# Side-chain changes in a nanobody against a Rieske domain-containing protein

The target is a bacterial Rieske domain-containing protein.

Target sequence: MKWIKVADGEIPKTDGIRKIKIGGKHVCIIRHGDKLHATSVRCPHAGADLSGGWCEEERLICPYHRHAFSLETGRGDPGQGDYITVYPLEERAGEWFIGMKESWLGSLFKT

Starting nanobody binder, numbered sequentially along its chain: DVQLVESGGGLVQPGGSLRLSCAASESTFTDDSNAWYRQGPGEQRELVAVIFELGKTHYADSVKGRFTISRDNAKNMVYLLMSNLRPEDTAVYYCNRAGLDPWGQGTQVTVSS

Predicted starting complex, target first:
């Protein structure tokens, strides 16, 4: 597990979804209430960009067909049979770090 | 090869109204979900409104009660009626298939006294 600092300007200050590039990947950084979350960007149903969605009831909502995913676990709602990746976030002395497995990083060198 | 053309933007005073239009080259564009997004200076593109296949809608909190998304499936057109406009609504507005490629050039809306 590698921990990478998320730049302060890339952390949402109010509820919302921000798409960033970090660790060689695009990631959603999400503020929903008092909590921050980090997820993968592509909805597994049709490939829609989840950063263009919204959150409700601790779920990230895909704007295309309303597929919903737990902000805590990334699991799709009952009946969907799908999931998204949730990346761990840690606050360290007022700064935020995202945890990324080395296997997630290595996939970017393929052509 | 889908082309999207946004129009209806312009310069308007605070409290004013505009109606944005979106034309698409593909006849199936309005068969599913359509959305309006906007991008202000130095900002990321953000959701404004979405209309789903059966007509249910969702709006960003910042525009609820002021903006209305609609469409005409027969004409393959999507609309955004904007009323009671504020300076913070200044942005380039885009229509889209709810987060799927492609994107058009957008239409500039500027709200200034």
């Amino acid at each position: 597990m590698k921990w990478i600092k998320v730049a302060d300007g890339e952390i949402p200050k109010t509820d919302g979804i921000r798409k960033i590039k970090i660790g060689g990947k695009h990631v959603c950084i999400i503020r929903h209430g008092d909590k921050l979350h980090a997820t993968s960007v592509r909805c597994p149903h049709a490939g829609a960009d989840l950063s263009g969605g919204w959150c409700e009831e601790e779920r990230l909502i895909c704007p295309y067909h309303r597929h919903a995913f737990s902000l805590e676990t990334g699991r799709g709602d009952p009946g969907q049979g799908d999931y998204i990746t949730v990346y761990p976030l840690e606050e360290r002395a007022g700064e935020w770090f995202i945890g990324m497995k080395e296997s997630w990083l290595g996939s970017l060198f393929k052509t | 090869d889908v082309q999207l053309v946004e129009s209806g933007g312009g310069l308007v005073q605070p409290g004013g109204s505009l109606r944005l239009s979106c034309a698409a080259s593909e006849s199936t564009f309005t068969d599913d979900s359509n959305a309006w997004y906007r991008q202000g200076p130095g900002e990321q593109r953000e959701l404004v409104a979405v209309i789903f296949e059966l007509g249910k809608t969702h709006y960003a909190d910042s525009v609820k009660g002021r903006f209305t998304i609609s469409r005409d499936n027969a004409k393959n057109m999507v609309y955004l009626l904007m009323s009671n406009l504020r300076p913070e609504d200044t942005a380039v507005y885009y229509c889209n298939r709810a987060g799927l490629d492609p994107w058009g050039q957008g239409t500039q809306v500027t709200v200034s006294s």

All structures and binding outcomes described here are computed, and none is measured.

## Val50 to Thr, Gly99 to Thr

The binder is modified through threonine in place of both Val50 and Gly99, and its predicted affinity falls. Originally, Val50 in the CDR2 loop rests against target Trp54, while Gly99 in CDR3 forms a backbone-to-backbone hydrogen bond with target Asp49. The mutant cannot be placed reliably on the target, and neither change can be singled out. The starting design remains the running best.

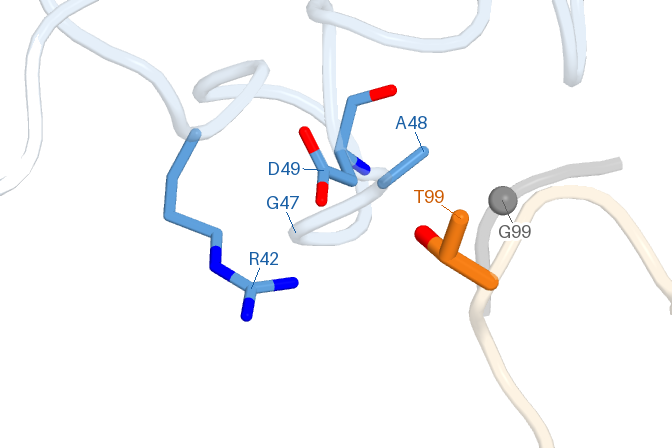
Threonine (orange) in place of Gly99 (gray), overlaid on the earlier pose, with target Arg42, Gly47, Ala48 and Asp49 (blue). Here and below, any dashes link polar atoms that lie close in one sampled model; the text counts only contacts that most of the models share.

## Asp32 to Ile, Arg97 to Trp

When isoleucine is put in place of Asp32 and tryptophan in place of Arg97, modelled affinity drops. Asp32 in CDR1 hydrogen-bonds to target Tyr64 and His65, whereas Arg97 in CDR3 only grazes that tyrosine. An isoleucine side chain cannot form such bonds, which may contribute, but the mutant's binding geometry is uncertain. Neither change is kept.

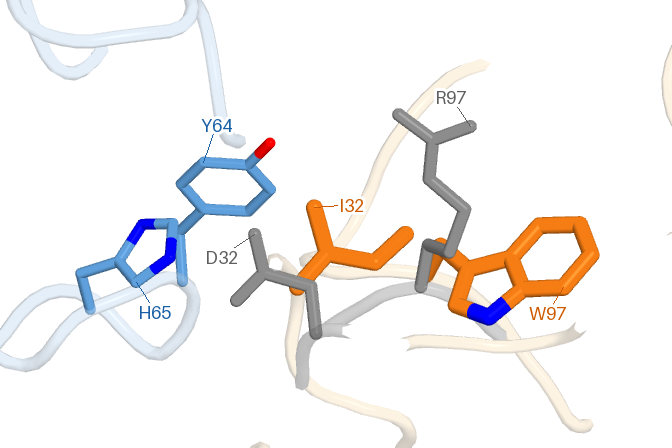
Isoleucine in place of Asp32 and tryptophan in place of Arg97, with target Tyr64 and His65.

## Asp31 to Ser

Swapped into the running best, serine in place of Asp31 boosts predicted binding. Neither residue at this CDR1 position touches the target consistently. Elsewhere, binder Lys56 no longer lies near target Arg66, possibly easing repulsion between positive charges, although direct contacts do not explain the gain. Ser31 is carried forward.

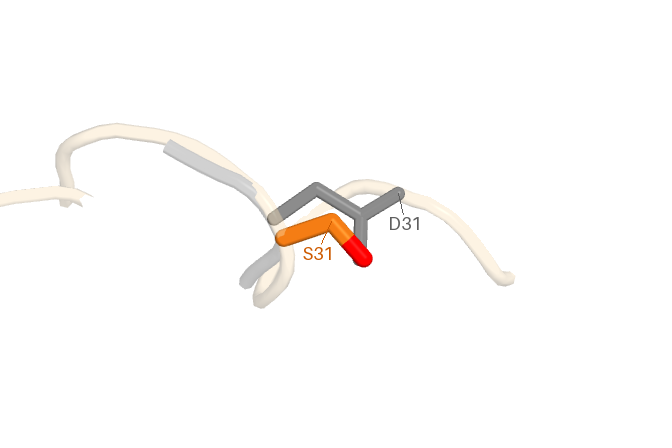
Serine in place of Asp31, with no target residue near enough to be drawn.

## Ala98 to Ile

If isoleucine is used in place of Ala98, binding is expected to be far poorer. This CDR3 alanine nestles against target Pro63 and Tyr64, and the mutant has no dependable bound arrangement. The space probably accommodates a methyl group but not a larger, branched side chain. Ala98 stays.

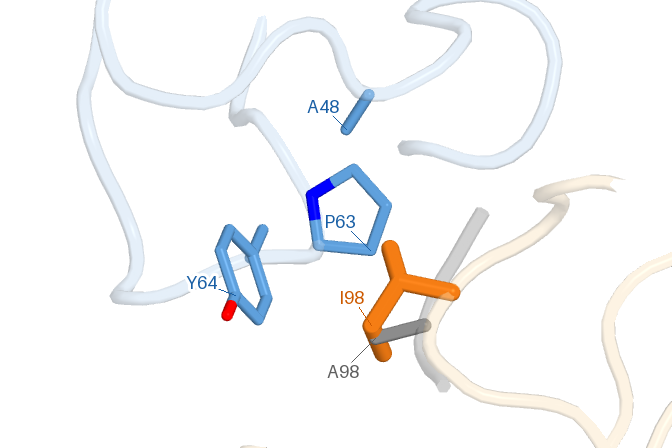
Isoleucine in place of Ala98, with target Ala48, Pro63 and Tyr64.

## His58 to Met, Ala98 to Ile, Leu100 to Tyr

The binder receives methionine in place of His58, isoleucine in place of Ala98 and tyrosine in place of Leu100, and its computed affinity falls sharply. His58 in CDR2 lies against target Trp54, and Leu100 in CDR3 against target Ala48 and Tyr64; the new contacts are unclear. Ile98 is already damaging alone, so this rejected mutant says little about the other changes.

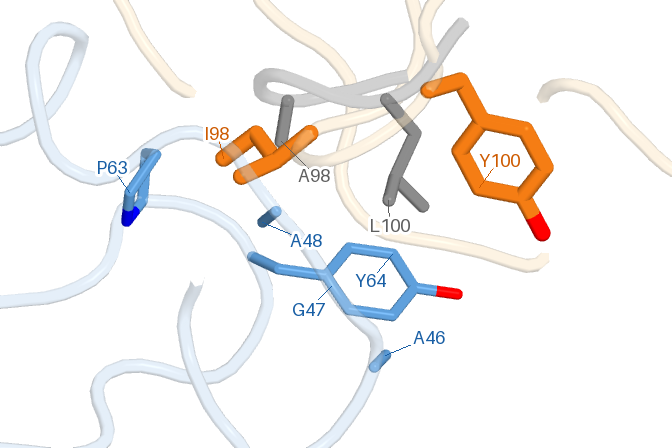
Tyrosine in place of Leu100 and isoleucine in place of Ala98, overlaid on the earlier pose, with target Ala48, Pro63 and Tyr64.

## Asp32 to Tyr, Val50 to Ala, Leu100 to Asn

When the binder takes tyrosine in place of Asp32, alanine in place of Val50 and asparagine in place of Leu100, predicted affinity declines steeply. No trustworthy complex emerges. The changes remove the carboxylate bonded to target Tyr64 and His65, shorten a side chain touching target Trp54, and bring a polar amide beside target Ala48. Any could be responsible, and all are discarded.

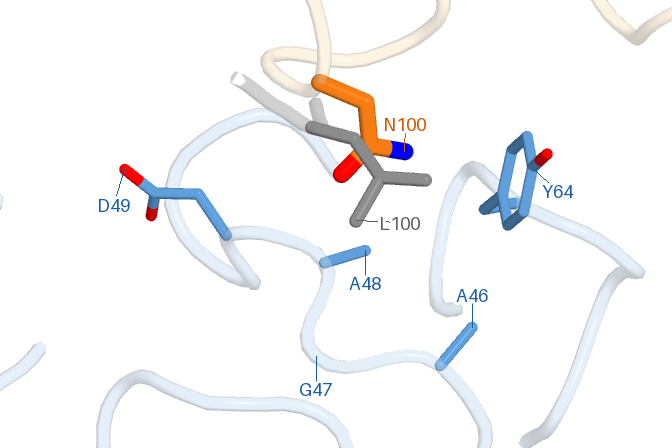
Asparagine in place of Leu100, with target Ala46, Gly47, Ala48, Asp49 and Tyr64.

## Gly99 to Glu

Introduced into the running best, glutamate in place of Gly99 severely impairs modelled binding. Glycine's backbone hydrogen bond holds this position close to target Asp49, where another negative charge would plausibly be repelled. Side-chain length may also matter, but the mutant's placement is too uncertain to tell. The change is dropped.

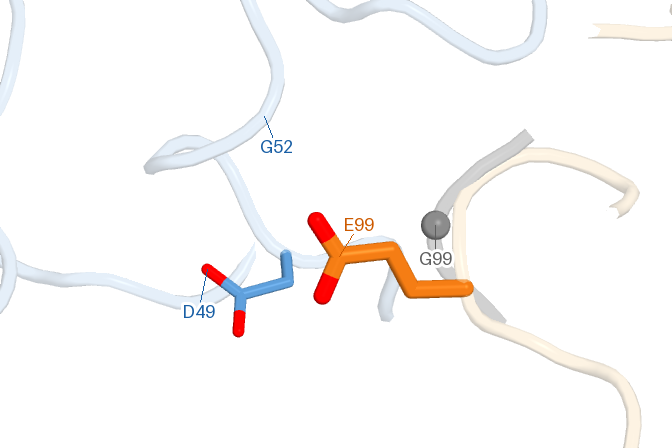
Glutamate in place of Gly99, with target Asp49 and Gly52.

## Ser33 to Tyr, Leu100 to Arg

If tyrosine stands in place of Ser33 and arginine in place of Leu100, binding is predicted to be much weaker. Ser33 in CDR1 touches target Tyr64 and hydrogen-bonds to its backbone, and Leu100 meets the same residue. A bulky ring could crowd this patch, and a charge could spoil its nonpolar packing, though no reliable geometry supports either explanation. The running best is unchanged.

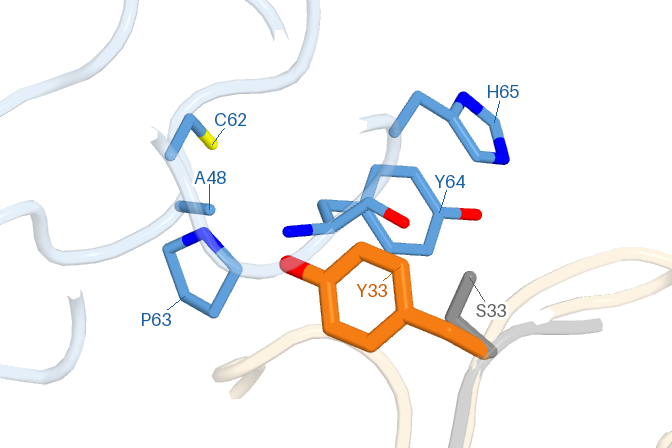
Tyrosine in place of Ser33, overlaid on the earlier pose, with target Pro63, Tyr64 and His65.

## Phe52 to Tyr

The binder is altered through tyrosine in place of Phe52, and its predicted affinity rises. The CDR2 phenylalanine contacts target Trp54, Tyr64 and Arg66. Tyrosine instead lies against target Tyr64, His65 and Arg66 and hydrogen-bonds to the backbone of target Pro63. Its hydroxyl probably supplies a polar anchor while the ring continues to pack. Tyr52 joins the running best.

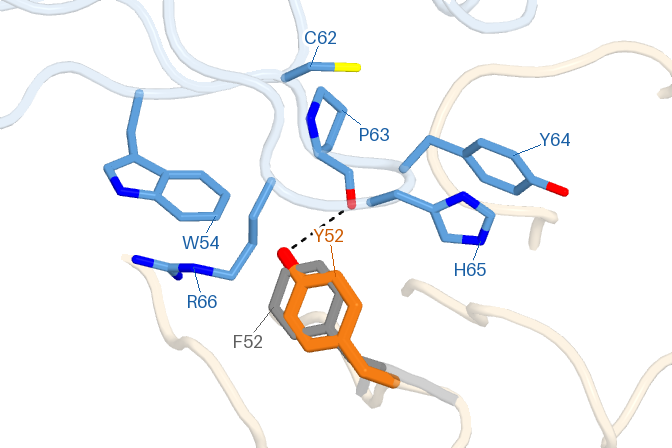
Tyrosine in place of Phe52, with target Trp54, Pro63, Tyr64, His65 and Arg66.

## Ser33 to Pro, Lys56 to Met, Leu100 to Ile

When proline is put in place of Ser33, methionine in place of Lys56 and isoleucine in place of Leu100, computed affinity increases. Pro33 gives up serine's hydrogen bond but still touches target Tyr64. Met56 in CDR2 leans on target Arg66, whereas lysine has no stable contact, and Ile100 preserves the packing with target Ala48 and Tyr64.

Elsewhere, binder Tyr37 gains a hydrogen bond to the backbone of target Gly52, binder Asp32 loses its bond to target His65, and binder Tyr52 loses contact with target Tyr64. Neutral methionine may suit a neighboring arginine better than lysine does, but no change is isolated. All three are carried forward.

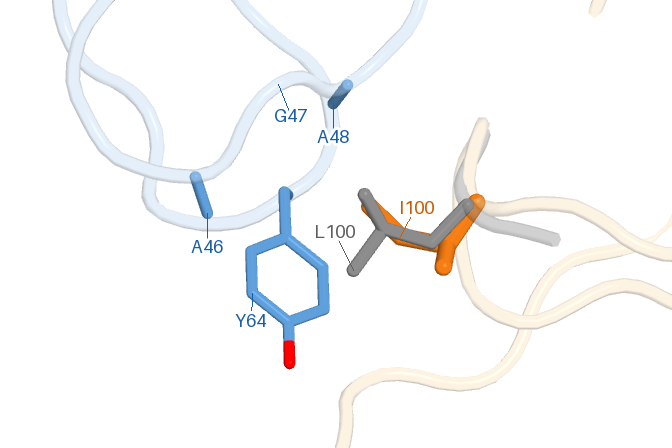
Isoleucine in place of Leu100, with target Ala46, Gly47, Ala48 and Tyr64.

## His58 to Trp, Ala98 to Val, Gly99 to Ser

Swapped into the running best, tryptophan in place of His58, valine in place of Ala98 and serine in place of Gly99 greatly weaken predicted binding. Each enlarges a residue already in contact with the target, at its Trp54, its Pro63 and Tyr64, and its Asp49, respectively. Crowding is plausible but cannot be localized, and the mutant lacks a well-defined binding mode. None is retained.

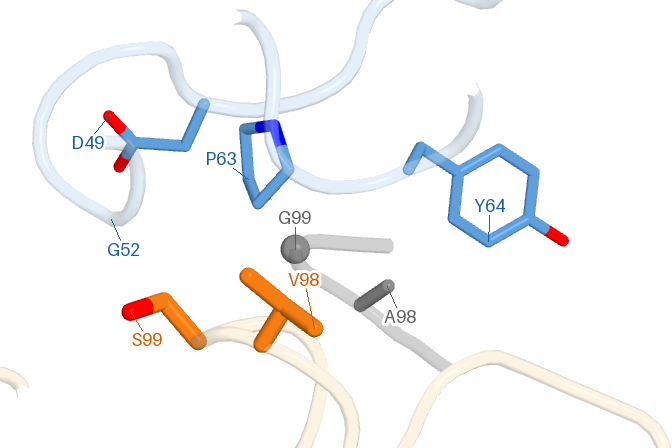
Valine in place of Ala98 and serine in place of Gly99, with target Asp49, Gly52, Pro63 and Tyr64.

## Pro33 to Ile, Ile100 to Ser

If isoleucine is used in place of Pro33 and serine in place of Ile100, binding is expected to be much poorer. Both outgoing residues touch target Tyr64, and their replacements cannot be positioned with confidence. Serine offers little nonpolar surface, while isoleucine may fit badly where compact proline sits. Pro33 and Ile100 stay.

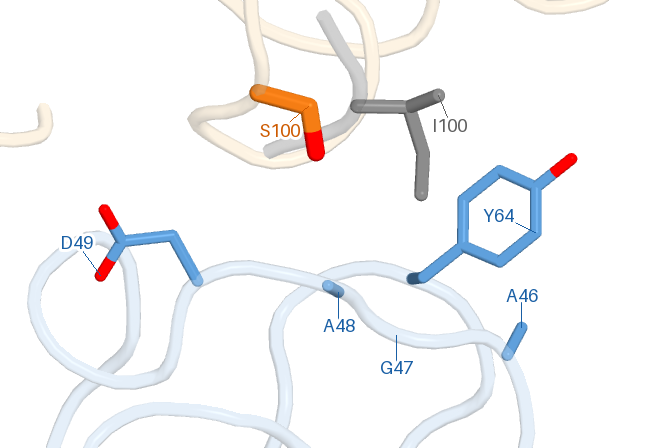
Serine in place of Ile100, with target Ala46, Gly47, Ala48, Asp49 and Tyr64.

## Gly99 to Tyr

The binder acquires tyrosine in place of Gly99, and its modelled affinity falls markedly. Tyrosine settles against target Asp49 and Gly52, but the backbone hydrogen bond to that aspartate disappears. The ring probably displaces the loop, with the added packing failing to compensate. The mutant is set aside.

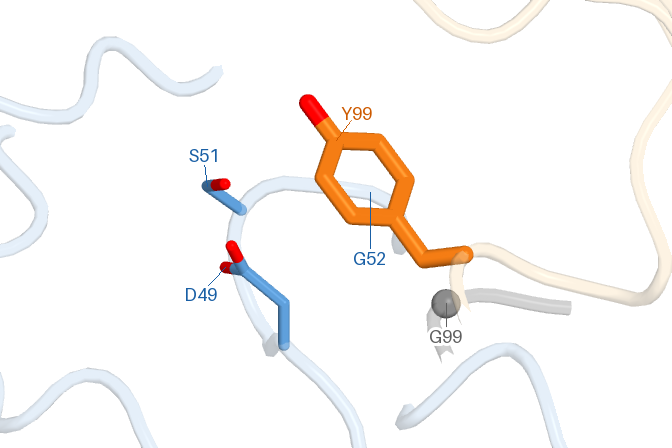
Tyrosine in place of Gly99, with target Asp49, Ser51 and Gly52.

## Gly99 to Thr, Asp101 to Gly

When the binder takes threonine in place of Gly99 and glycine in place of Asp101, predicted affinity rises. Like the glycine it replaces, Thr99 hydrogen-bonds to the backbone of target Asp49, and it adds packing against that residue. Asp101 in CDR3 only brushes target Arg42, and Gly101 makes no lasting contact. Binder Tyr52 also gains packing with target Pro63. Flexibility at position 101 might help the loop accommodate threonine, but the contributions are not separated. Both changes enter the running best.

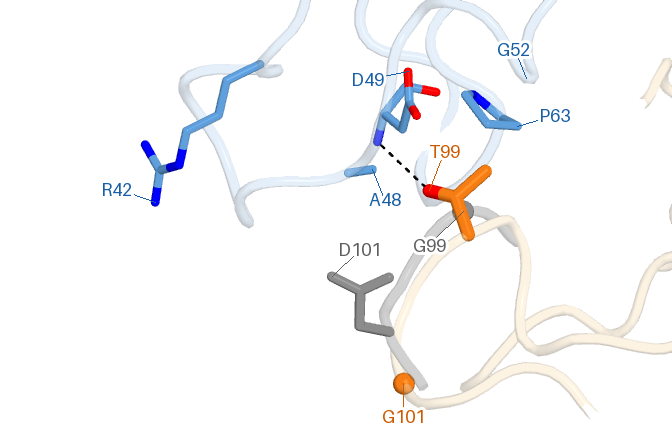
Threonine in place of Gly99 and glycine in place of Asp101, with target Arg42, Asp49 and Pro63.

## Tyr52 to Leu

Introduced into the running best, leucine in place of Tyr52 strongly impairs computed binding. Tyrosine rests on target Pro63 and Arg66 and bonds to the proline's backbone. Leucine has neither ring nor hydroxyl, which may explain why the mutant finds no convincing fit. Tyr52 stays.

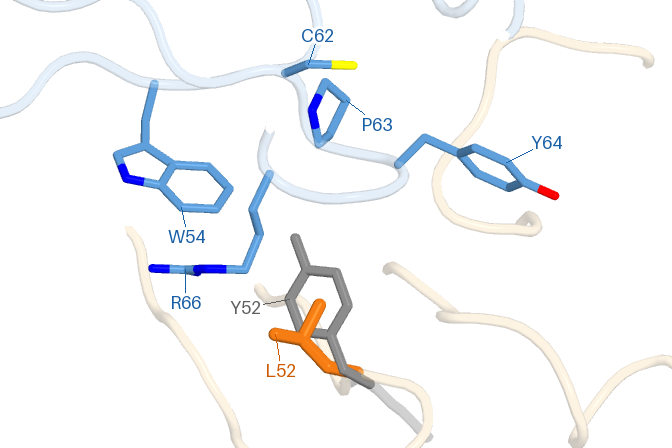
Leucine in place of Tyr52, overlaid on the earlier pose, with target Trp54, Pro63 and Arg66.

## Val50 to Thr

If threonine alone is put in place of Val50, binding is predicted to be far poorer. Valine contacts target Trp54, and threonine has nearly the same shape, so a hydroxyl in a nonpolar contact is the likely cost, although the new geometry is unresolved. This change may also account for the first mutant's decline. Val50 is retained.

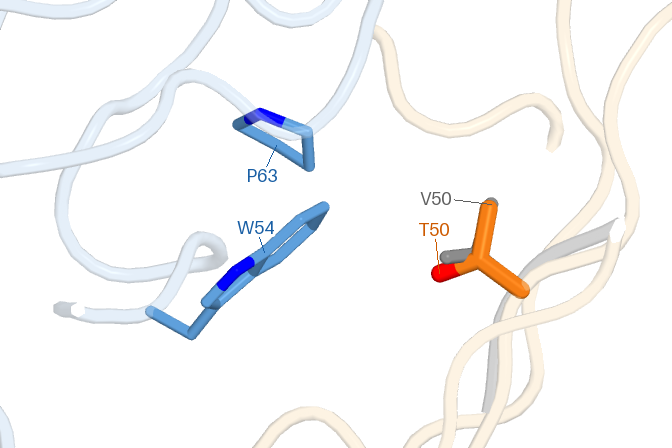
Threonine in place of Val50, overlaid on the earlier pose, with target Trp54 and Pro63.

## Tyr52 to Phe, His58 to Trp

The binder is modified through phenylalanine in place of Tyr52 and tryptophan in place of His58, and its expected affinity drops steeply. Phenylalanine lacks the hydroxyl for bonding to target Pro63, and tryptophan may be too large for histidine's place beside target Trp54. The mutant's contacts are indeterminate, and either change could contribute. Both are rejected.

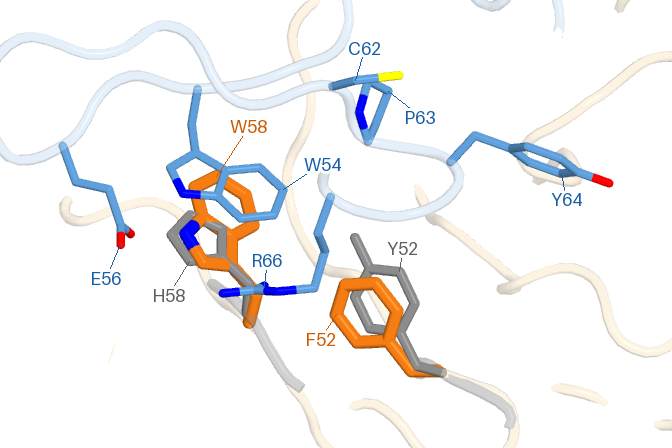
Phenylalanine in place of Tyr52 and tryptophan in place of His58, overlaid on the earlier pose, with target Trp54, Pro63 and Arg66.

## Val50 to Asp, Ile100 to Ala

When aspartate is put in place of Val50 and alanine in place of Ile100, modelled affinity falls sharply. No dependable complex results. Aspartate would bring a charge into valine's contact with target Trp54, while alanine would cover less of target Ala48 and Tyr64. The running best stands.

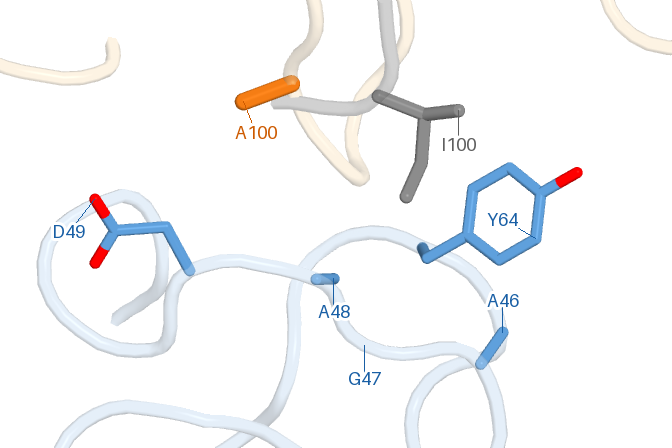
Alanine in place of Ile100, overlaid on the earlier pose, with target Ala48, Asp49 and Tyr64.

## His58 to Ile, Ala98 to Leu

Swapped into the running best, isoleucine in place of His58 and leucine in place of Ala98 greatly reduce predicted binding. Isoleucine removes a flat ring from beside target Trp54, and leucine probably overfills alanine's space against target Pro63 and Tyr64. The mutant's orientation is uncertain, and the effects cannot be separated. Neither change is kept.

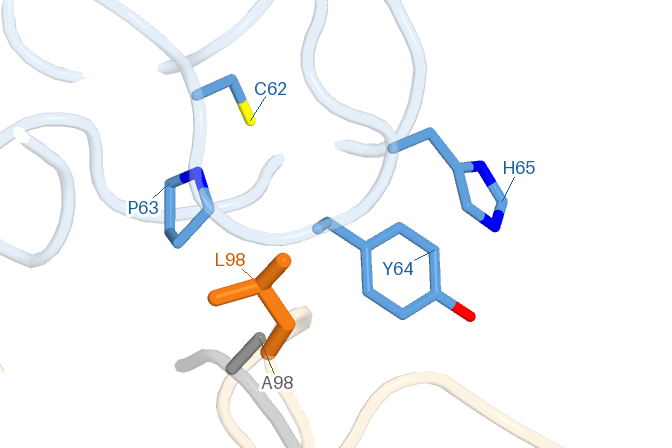
Leucine in place of Ala98, overlaid on the earlier pose, with target Cys62, Pro63, Tyr64 and His65.

## The resulting design

The overall best design carries Ser31, Pro33, Tyr52, Met56, Thr99, Ile100 and Gly101. It is predicted to bind far better than the starting nanobody, and its interface is modelled with confidence.

Final sequence: DVQLVESGGGLVQPGGSLRLSCAASESTFTSDPNAWYRQGPGEQRELVAVIYELGMTHYADSVKGRFTISRDNAKNMVYLLMSNLRPEDTAVYYCNRATIGPWGQGTQVTVSS

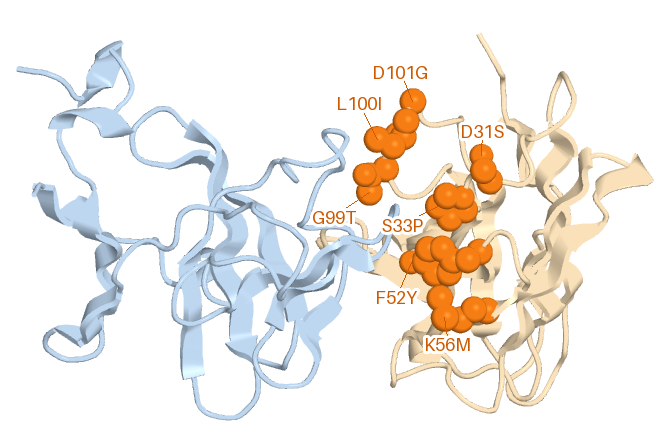
The whole final complex, with the target pale blue, the binder pale orange and side chains that differ from the start as orange spheres.

## What this target wants from a binder

Around target Tyr64, the predictions favor close, compact packing from the binder: a hydrogen-bonding aspartate at 32, proline at 33, a small alanine at 98 and a branched nonpolar residue such as isoleucine at 100. Every mutant that enlarges position 98 fares far worse. Evidence for the other three positions comes only from combined changes.

Target Trp54 is covered by binder Val50, His58 and framework Leu47. The predictions disfavor polarity at 50 and, less conclusively, replacement of His58. Two more binder framework residues, never varied, extend the interface: Tyr37 bonds to the backbone of target Gly52, and Gln44 to that of target Lys19 while touching target Arg18.

The predictions also favor hydrogen bonds to the target's loop backbone, from binder Tyr52 to target Pro63 and from binder Thr99 to target Asp49. Position 52 does best with both a ring and a hydroxyl. At 99, glutamate and tyrosine are best avoided, and threonine is supported only alongside Gly101. Beside target Arg66, the favored design presents neutral Met56 rather than another positive charge.